# Tuning an antibody against the AWN CUB domain

The target is the CUB domain of pig carbohydrate-binding protein AWN: CGGVLRDPPGKIFNSDGPQKDCVWTIKVKPHFHVVLAIPPLNLSCGKEYVELLDGPPGSEIIGKICGGISLVFRSSSNIATIKYLRTSGQRASPFHIYYYAD

The starting antibody Fv, with its heavy chain (HC) and light chain (LC) each numbered sequentially: VH: EVQLVQSGAEVKKPGASVKVSCKASGYGSRFLAAHWVRQAPGQGLEWIGGILTPIDYPKYRRKFQGRVTMTADTSTSTVYMELSSLRSEDTAVYYCTRASYRRLRVYFQYWGQGTLVTVSS VL: DVQVTQSPSSLSASVGDRVTITCRSSQSLLFFNGNNALSWYLHKPGKAPQLLIYGASKRASGVPDRFSGSGSGTDFTLTISSLQPEDFATYYCLQDYQAPATFGQGTKVEIK

Folding the sequences together gives this model.
């Protein structure tokens, strides 16, 4: 799971696996911004969540989410990062996040 | 300033369908997510559903599943809600609203003027 | 589904009164980063709903200082510090913690 994604538009898909943490870094062309479109999540709040970062790994965390009713995020630069985290023993809930250059 | 303009009032018979449009205009007017809310006479506000327009991804309240279809035309900045198999209790004012986002929370800052749909036999 | 319940269902008040409306959620609306998924709206007949408060406590642009929101988790309050003639309306809380989004049943504020 995870990786660096450079070919918008596209999607990430989360599924159960051996790794607890997954990190996707989306990079688009300079002068463009990453737009993330997030369908309603149905994660086990308290045990798994998605962290959104405005930039590469280590950048400002703009939020931690486990739910919502359809969310959109537009990065300030040409890079955004999605982290999925879960506690030991928690099976990963499947979800999609879509990304675009804008 | 973003403005949302909805199609005009509709009168329908039970069993028919209605399709309401909502067009965004003004500076910064692009839809990324749109939602529909209704209010029947004497009742409160009720969320019907929403759509992530870039991916044509709708989510509907369970009571409307199977009767509602939400679509978008990004080239004209217009979203649509179609409600089929109309009943008298579907008589309501239908609002479109564009979600705004701060700190990854949705709040409904921009609203259309409302479309009255009357279902009468 | 997450349910939100407002109290009272209606109230009568005079201009100048302090008005308090509560919204109680069936589960916590607090996300990990301290954001509450709760917003407040004003609705008058014949007009579109108007956003007053988002994130439980943040006033929307153009909303007068007399409107304030407070609370976290499951219990939330909208306060109108000094009721004005234009404030007679129905008020709704909305949760966006998870789909389906749900409104409270509304609180009608009427002139005494």
């Amino acid at each position: 799971c995870g990786g660096v994604l450079r070919d918008p538009p596209g999607k990430i898909f989360n599924s159960d696996g051996p790794q607890k943490d997954c990190v996707w870094t989306i990079k688009v062309k300079p002068h463009f911004h990453v737009v993330l479109a997030i369908p309603p999540l149905n994660l086990s709040c308290g045990k798994e969540y998605v962290e959104l970062l405005d930039g590469p790994p280590g950048s400002e965390i703009i939020g931690k989410i486990c739910g919502g009713i359809s969310l959109v995020f537009r990065s300030s630069s040409n890079i955004a990062t999605i982290k999925y985290l879960r506690t030991s023993g928690q099976r990963a809930s499947p979800f999609h996040i879509y990304y675009y250059a804008d | 300033e973003v403005q949302l303009v909805q199609s005009g009032a509709e009168v329908k018979k039970p069993g028919a369908s209605v399709k309401v449009s909502c067009k965004a205009s003004g500076y910064g007017s692009r839809f990324l997510a749109a939602h529909w809310v209704r209010q029947a006479p004497g009742q409160g506000l009720e969320w019907i559903g929403g759509i992530l327009t870039p991916i044509d991804y709708p989510k509907y309240r369970r009571k409307f599943q199977g009767r509602v279809t939400m679509t978008a035309d990004t080239s004209t900045s217009t979203v649509y809600m179609e409600l089929s198999s109309l009943r008298s209790e579907d008589t309501a004012v239908y609002y479109c609203t564009r979600a705004s986002y701060r700190r990854l929370r949705v709040y409904f800052q921009y609203w259309g003027q409302g479309t009255l749909v009357t279902v009468s036999s | 589904d997450v349910q939100v319940t407002q109290s009272p269902s209606s109230l009568s008040a005079s201009v100048g009164d302090r008005v308090t409306i509560t919204c109680r959620s069936s589960q916590s609306l607090l996300f990990f980063n301290g954001n509450n998924a709760l917003s407040w709206y004003l609705h008058k007949p014949g007009k579109a709903p108007q956003l007053l408060i988002y994130g439980a406590s943040k006033r929307a642009s153009g909303v007068p200082d007399r409107f304030s929101g407070s609370g976290s988790g499951t219990d939330f309050t909208l306060t109108i510090s000094s009721l004005q003639p234009e404030d007679f309306a129905t008020y709704y809380c909305l949760q966006d913690y998870q789909a389906p989004a749900t409104f409270g049943q509304g609180t009608k504020v009427e002139i005494k």

Every structure here, and every gain, loss or tie, is a computational estimate rather than a measurement.

## Mutant 1

Q: What does D to G at LC position 96 do?

A: Predicted affinity decreases, so the starting design remains the current lead. LC D96, in CDR-L3, rests against target I69. Glycine has no side chain and only grazes that residue, which probably leaves it less well enclosed.

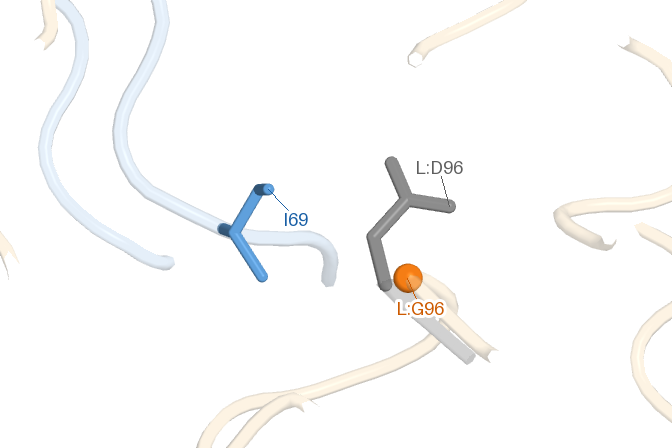
D to G at LC position 96 beside target I69, with the old side chain gray, the new orange and target residues blue. Each close-up shows one of several predicted models, with close polar atoms joined by dashes; a bond that most other predictions lack is treated as absent in the text.

## Mutant 2

Q: What about F to L at LC position 32?

A: Predicted binding is about the same, and the change is not kept. Leucine in this CDR-L1 position loses target G46 but still meets target Y49 and K64, suggesting that the aromatic ring is dispensable.

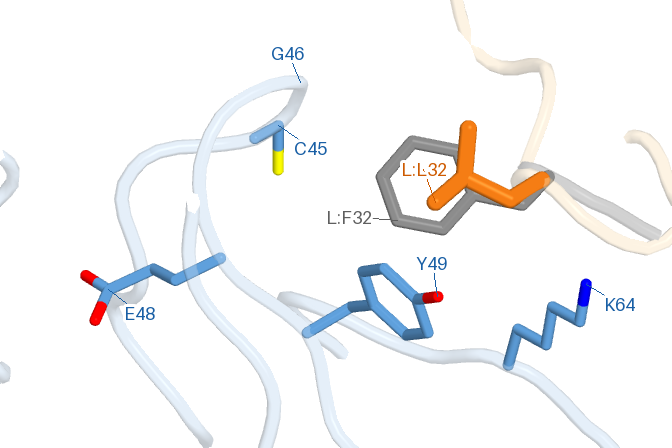
F to L at LC position 32, near target G46, Y49 and K64.

## Mutant 3

Q: Does N to T at LC position 33 matter?

A: It ranks about level with the current lead, which stays. The asparagine only brushes target G63 and K64, and threonine finds no lasting contact, so there seems little to lose.

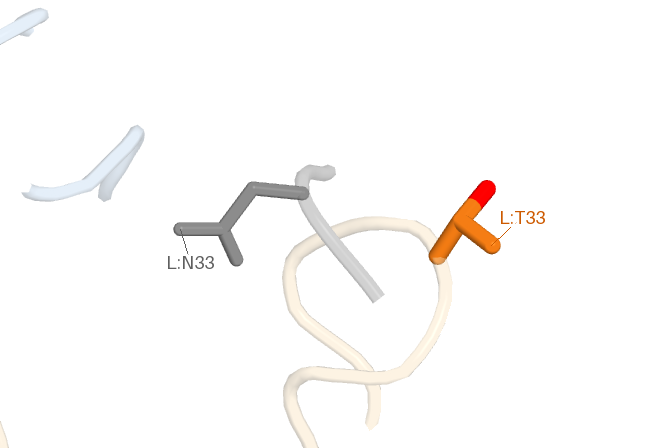
N to T at LC position 33, with the old binder overlaid on the new pose.

## Mutant 4

Q: How do L to W at HC position 52 and Q to V at LC position 98 fare together?

A: The pair is predicted to bind far more weakly and is dropped. HC L52, in CDR-H2, fits against target A37, I38, P39 and S70. Tryptophan loses I38 and may be too bulky here. LC position 98 only skims the target before and after, but neither change is tested alone.

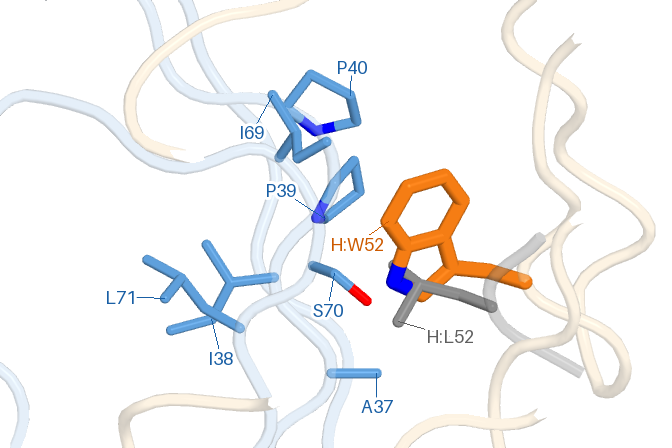
L to W at HC position 52, near target A37, I38, P39 and S70.

## Mutant 5

Q: What follows from P to K at HC position 54?

A: Predicted affinity increases, making this the current lead. Lysine stays against target Y100, though proline's backbone hydrogen bond to it disappears, and HC Y57 gains contact with target Y98. Removing the rigid proline may let CDR-H2 settle more comfortably.

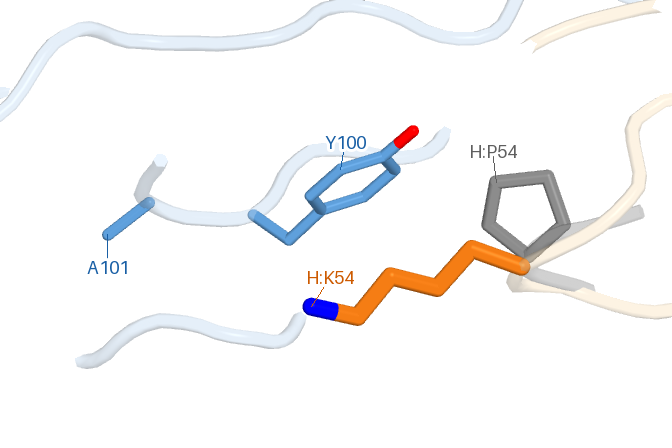
P to K at HC position 54, beside target Y100 and A101.

## Mutant 6

Q: And L to F at HC position 104?

A: This mutant is predicted to bind more tightly and becomes the current lead. The CDR-H3 leucine touches target L52, I62 and L71. Phenylalanine keeps these and adds target I38, G63 and I65, so its larger ring probably fills this hydrophobic patch better.

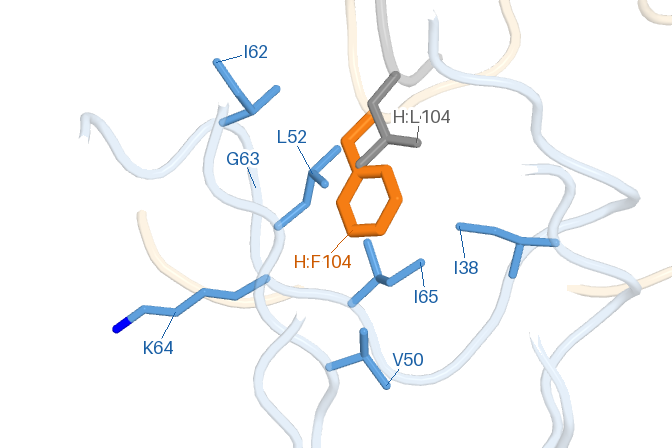
L to F at HC position 104, among target I38, L52, I62 and I65.

## Mutant 7

Q: What happens with F to Y at HC position 31 plus A to L at HC position 99?

A: Predicted binding is weaker, and both are discarded. Neither original residue has a steady target contact. The tyrosine reaches target R74 and D102, and the leucine reaches target L71. However, the pose shifts, separating HC R30 from target R74 and HC L32 from target V35, which may outweigh the additions.

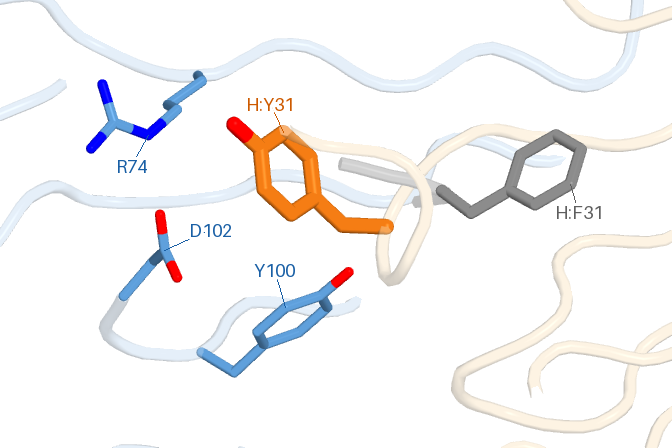
F to Y at HC position 31, near target R74, Y100 and D102.

## Mutant 8

Q: What if F to Y at HC position 31 comes with Y to F at HC position 101?

A: Predicted affinity holds roughly steady, so the current lead stays. HC Y31 meets target V35 and D102, while HC L32 loses V35. HC F101 trades target V72 and a backbone hydrogen bond with target R74 for the hydrophobic target residues L52, I65 and L71. Gains and losses may cancel.

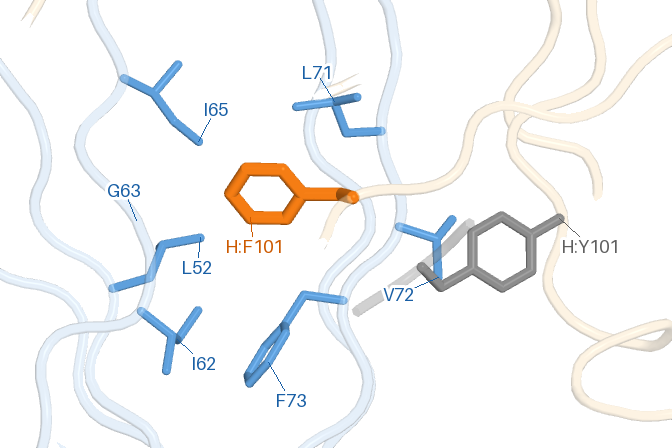
Y to F at HC position 101, overlaid near target L52, I65, L71 and V72.

## Mutant 9

Q: How about Y to E at HC position 101 with A to M at LC position 101?

A: The pair ranks about the same and is set aside. Glutamate loses target V72 but keeps the backbone hydrogen bond with target R74, which needs no particular side chain. Methionine touches target I69, as alanine does.

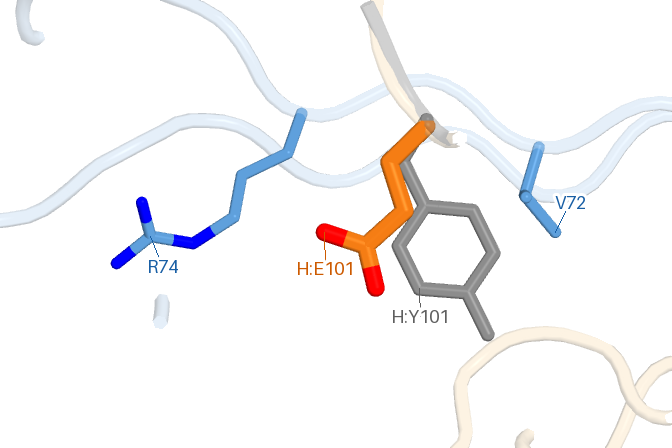
Y to E at HC position 101, beside target V72 and R74.

## Mutant 10

Q: What comes of I to F at HC position 55 with D to T at LC position 96?

A: Predicted affinity decreases sharply, and neither is kept. Phenylalanine adds target A37 and Y100 to isoleucine's contact with target Y98, and threonine still meets target I69. Meanwhile, CDR-H1 loses contacts with target V35, V72 and R74. That may be the cost, and either change could be responsible.

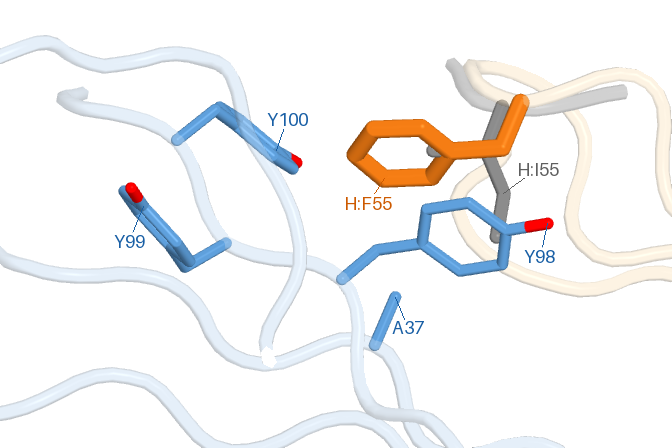
I to F at HC position 55, near target A37, Y98 and Y100.

## Mutant 11

Q: What does a reversion, K to P at HC position 54, do?

A: It ranks far worse, so lysine stays. Both residues lie against target Y100, but with proline HC R30 leaves target R74 and LC F31 leaves target G67. These modest differences do not readily explain so large a drop.

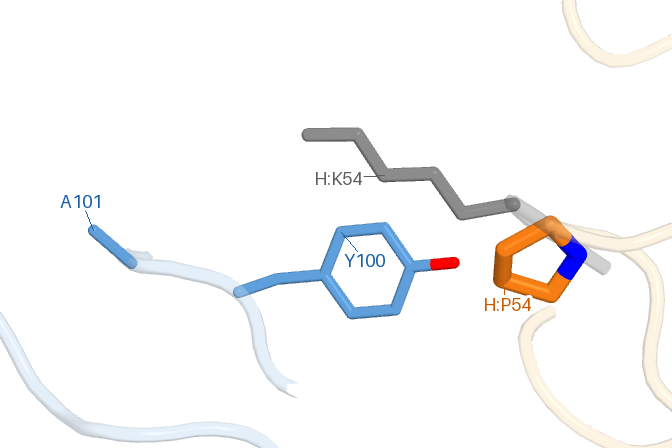
K to P at HC position 54, beside target Y100 and A101.

## Mutant 12

Q: How does Y to W at HC position 101 fare?

A: The change is expected to hurt and is dropped. Tryptophan gives up target V72 and the backbone bond to target R74, moving onto target L52, I62, G63, L71 and F73. HC F104 already covers much of that patch, which may tolerate a second phenylalanine but not this larger ring.

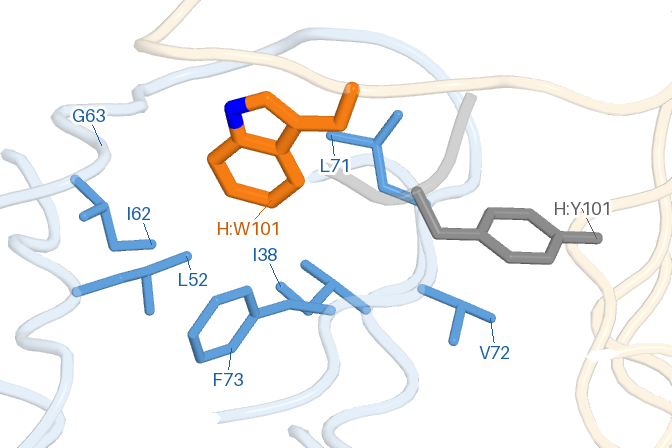
Y to W at HC position 101, overlaid near target L52, I62, L71 and F73.

## Mutant 13

Q: What about F to E at LC position 32 with A to D at LC position 99?

A: Predicted binding is stronger, and the pair joins the current lead. LC E32 retains target Y49 and K64, while LC D99 keeps target P40 and adds target I69. Glutamate's negative charge may suit the nearby lysine, but no salt bridge appears, and neither change can be credited alone.

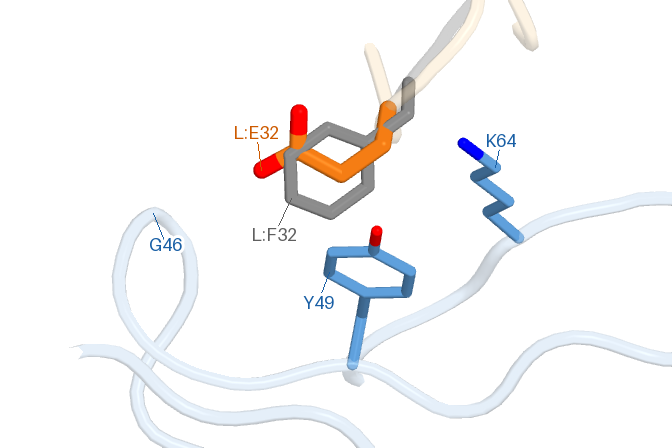
F to E at LC position 32, near target G46, Y49 and K64.

## Mutant 14

Q: What does F to Y at HC position 31 do by itself?

A: The mutant is predicted to bind far more weakly and is rejected. Unlike phenylalanine, tyrosine settles against target V35 and hydrogen bonds to target R74 and D102. Yet HC L32 loses target V35, and both HC L32 and HC A33 lose target V72. The new polar bonds seem a poor trade for that hydrophobic packing.

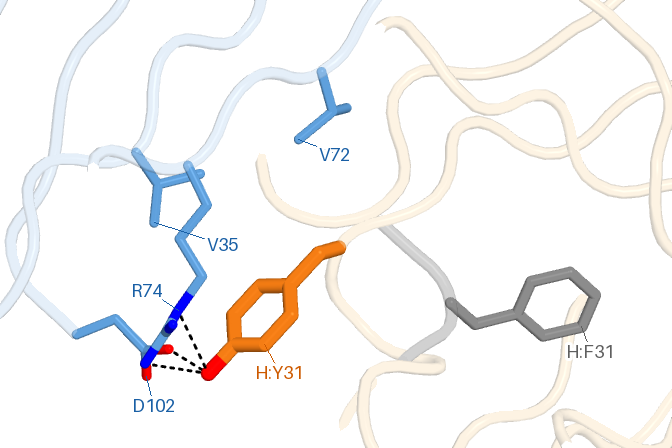
F to Y at HC position 31, overlaid near target V35, V72, R74 and D102.

## Mutant 15

Q: How does K to P at HC position 54 behave in the current lead?

A: Predicted affinity decreases, and lysine is retained. Proline regains its backbone hydrogen bond to target Y100, but HC F104 loses target I62. That bond apparently cannot make up for replacing lysine.

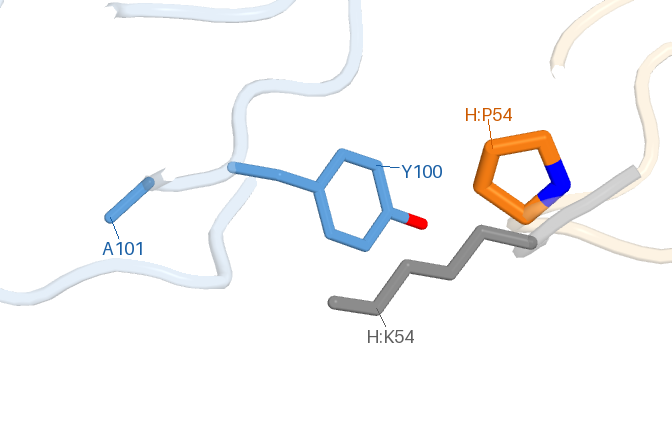
K to P at HC position 54, next to target Y100 and A101.

## What this target wants

Mutant 13 is the best design overall and ranks far better than the start. It carries HC K54, HC F104, LC E32 and LC D99.

Its sequence: VH: EVQLVQSGAEVKKPGASVKVSCKASGYGSRFLAAHWVRQAPGQGLEWIGGILTKIDYPKYRRKFQGRVTMTADTSTSTVYMELSSLRSEDTAVYYCTRASYRRFRVYFQYWGQGTLVTVSS VL: DVQVTQSPSSLSASVGDRVTITCRSSQSLLFENGNNALSWYLHKPGKAPQLLIYGASKRASGVPDRFSGSGSGTDFTLTISSLQPEDFATYYCLQDYQDPATFGQGTKVEIK

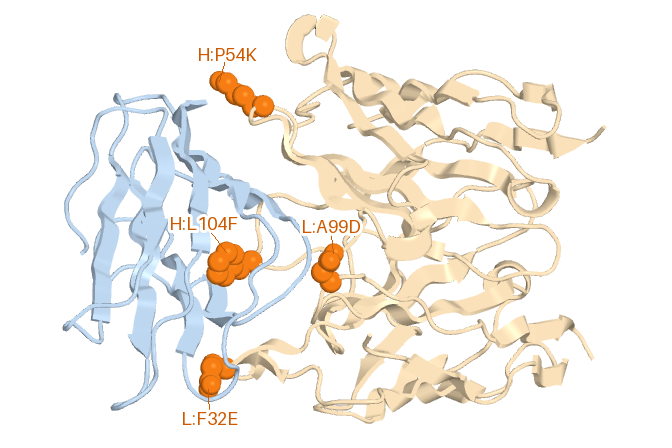
The final complex, with the target pale blue, the binder pale orange and side chains that differ from the start as orange spheres.

The predictions favor phenylalanine at HC position 104, covering the hydrophobic patch around target I38, L52, I62, I65 and L71. Beside target Y100, they consistently prefer lysine to proline at HC position 54. They also favor acidic residues at LC positions 32 and 99, at least as a pair.

The rest of the modelled interface relies on close packing. HC L32 and HC A33 cover target V72, and HC L52 lies against target A37 and P39. HC H35, HC V106 and LC D96 help surround target I69, while HC Y101 and LC Y97 form backbone hydrogen bonds with target R74 and G68, respectively.

The predictions argue against glycine at LC position 96, tryptophan at HC position 101 and tyrosine alone at HC position 31. Large aromatics at HC positions 52 and 55 are suspect too, though each appears only alongside another change. Added contacts tend not to pay when existing CDR-H1 packing is lost with them.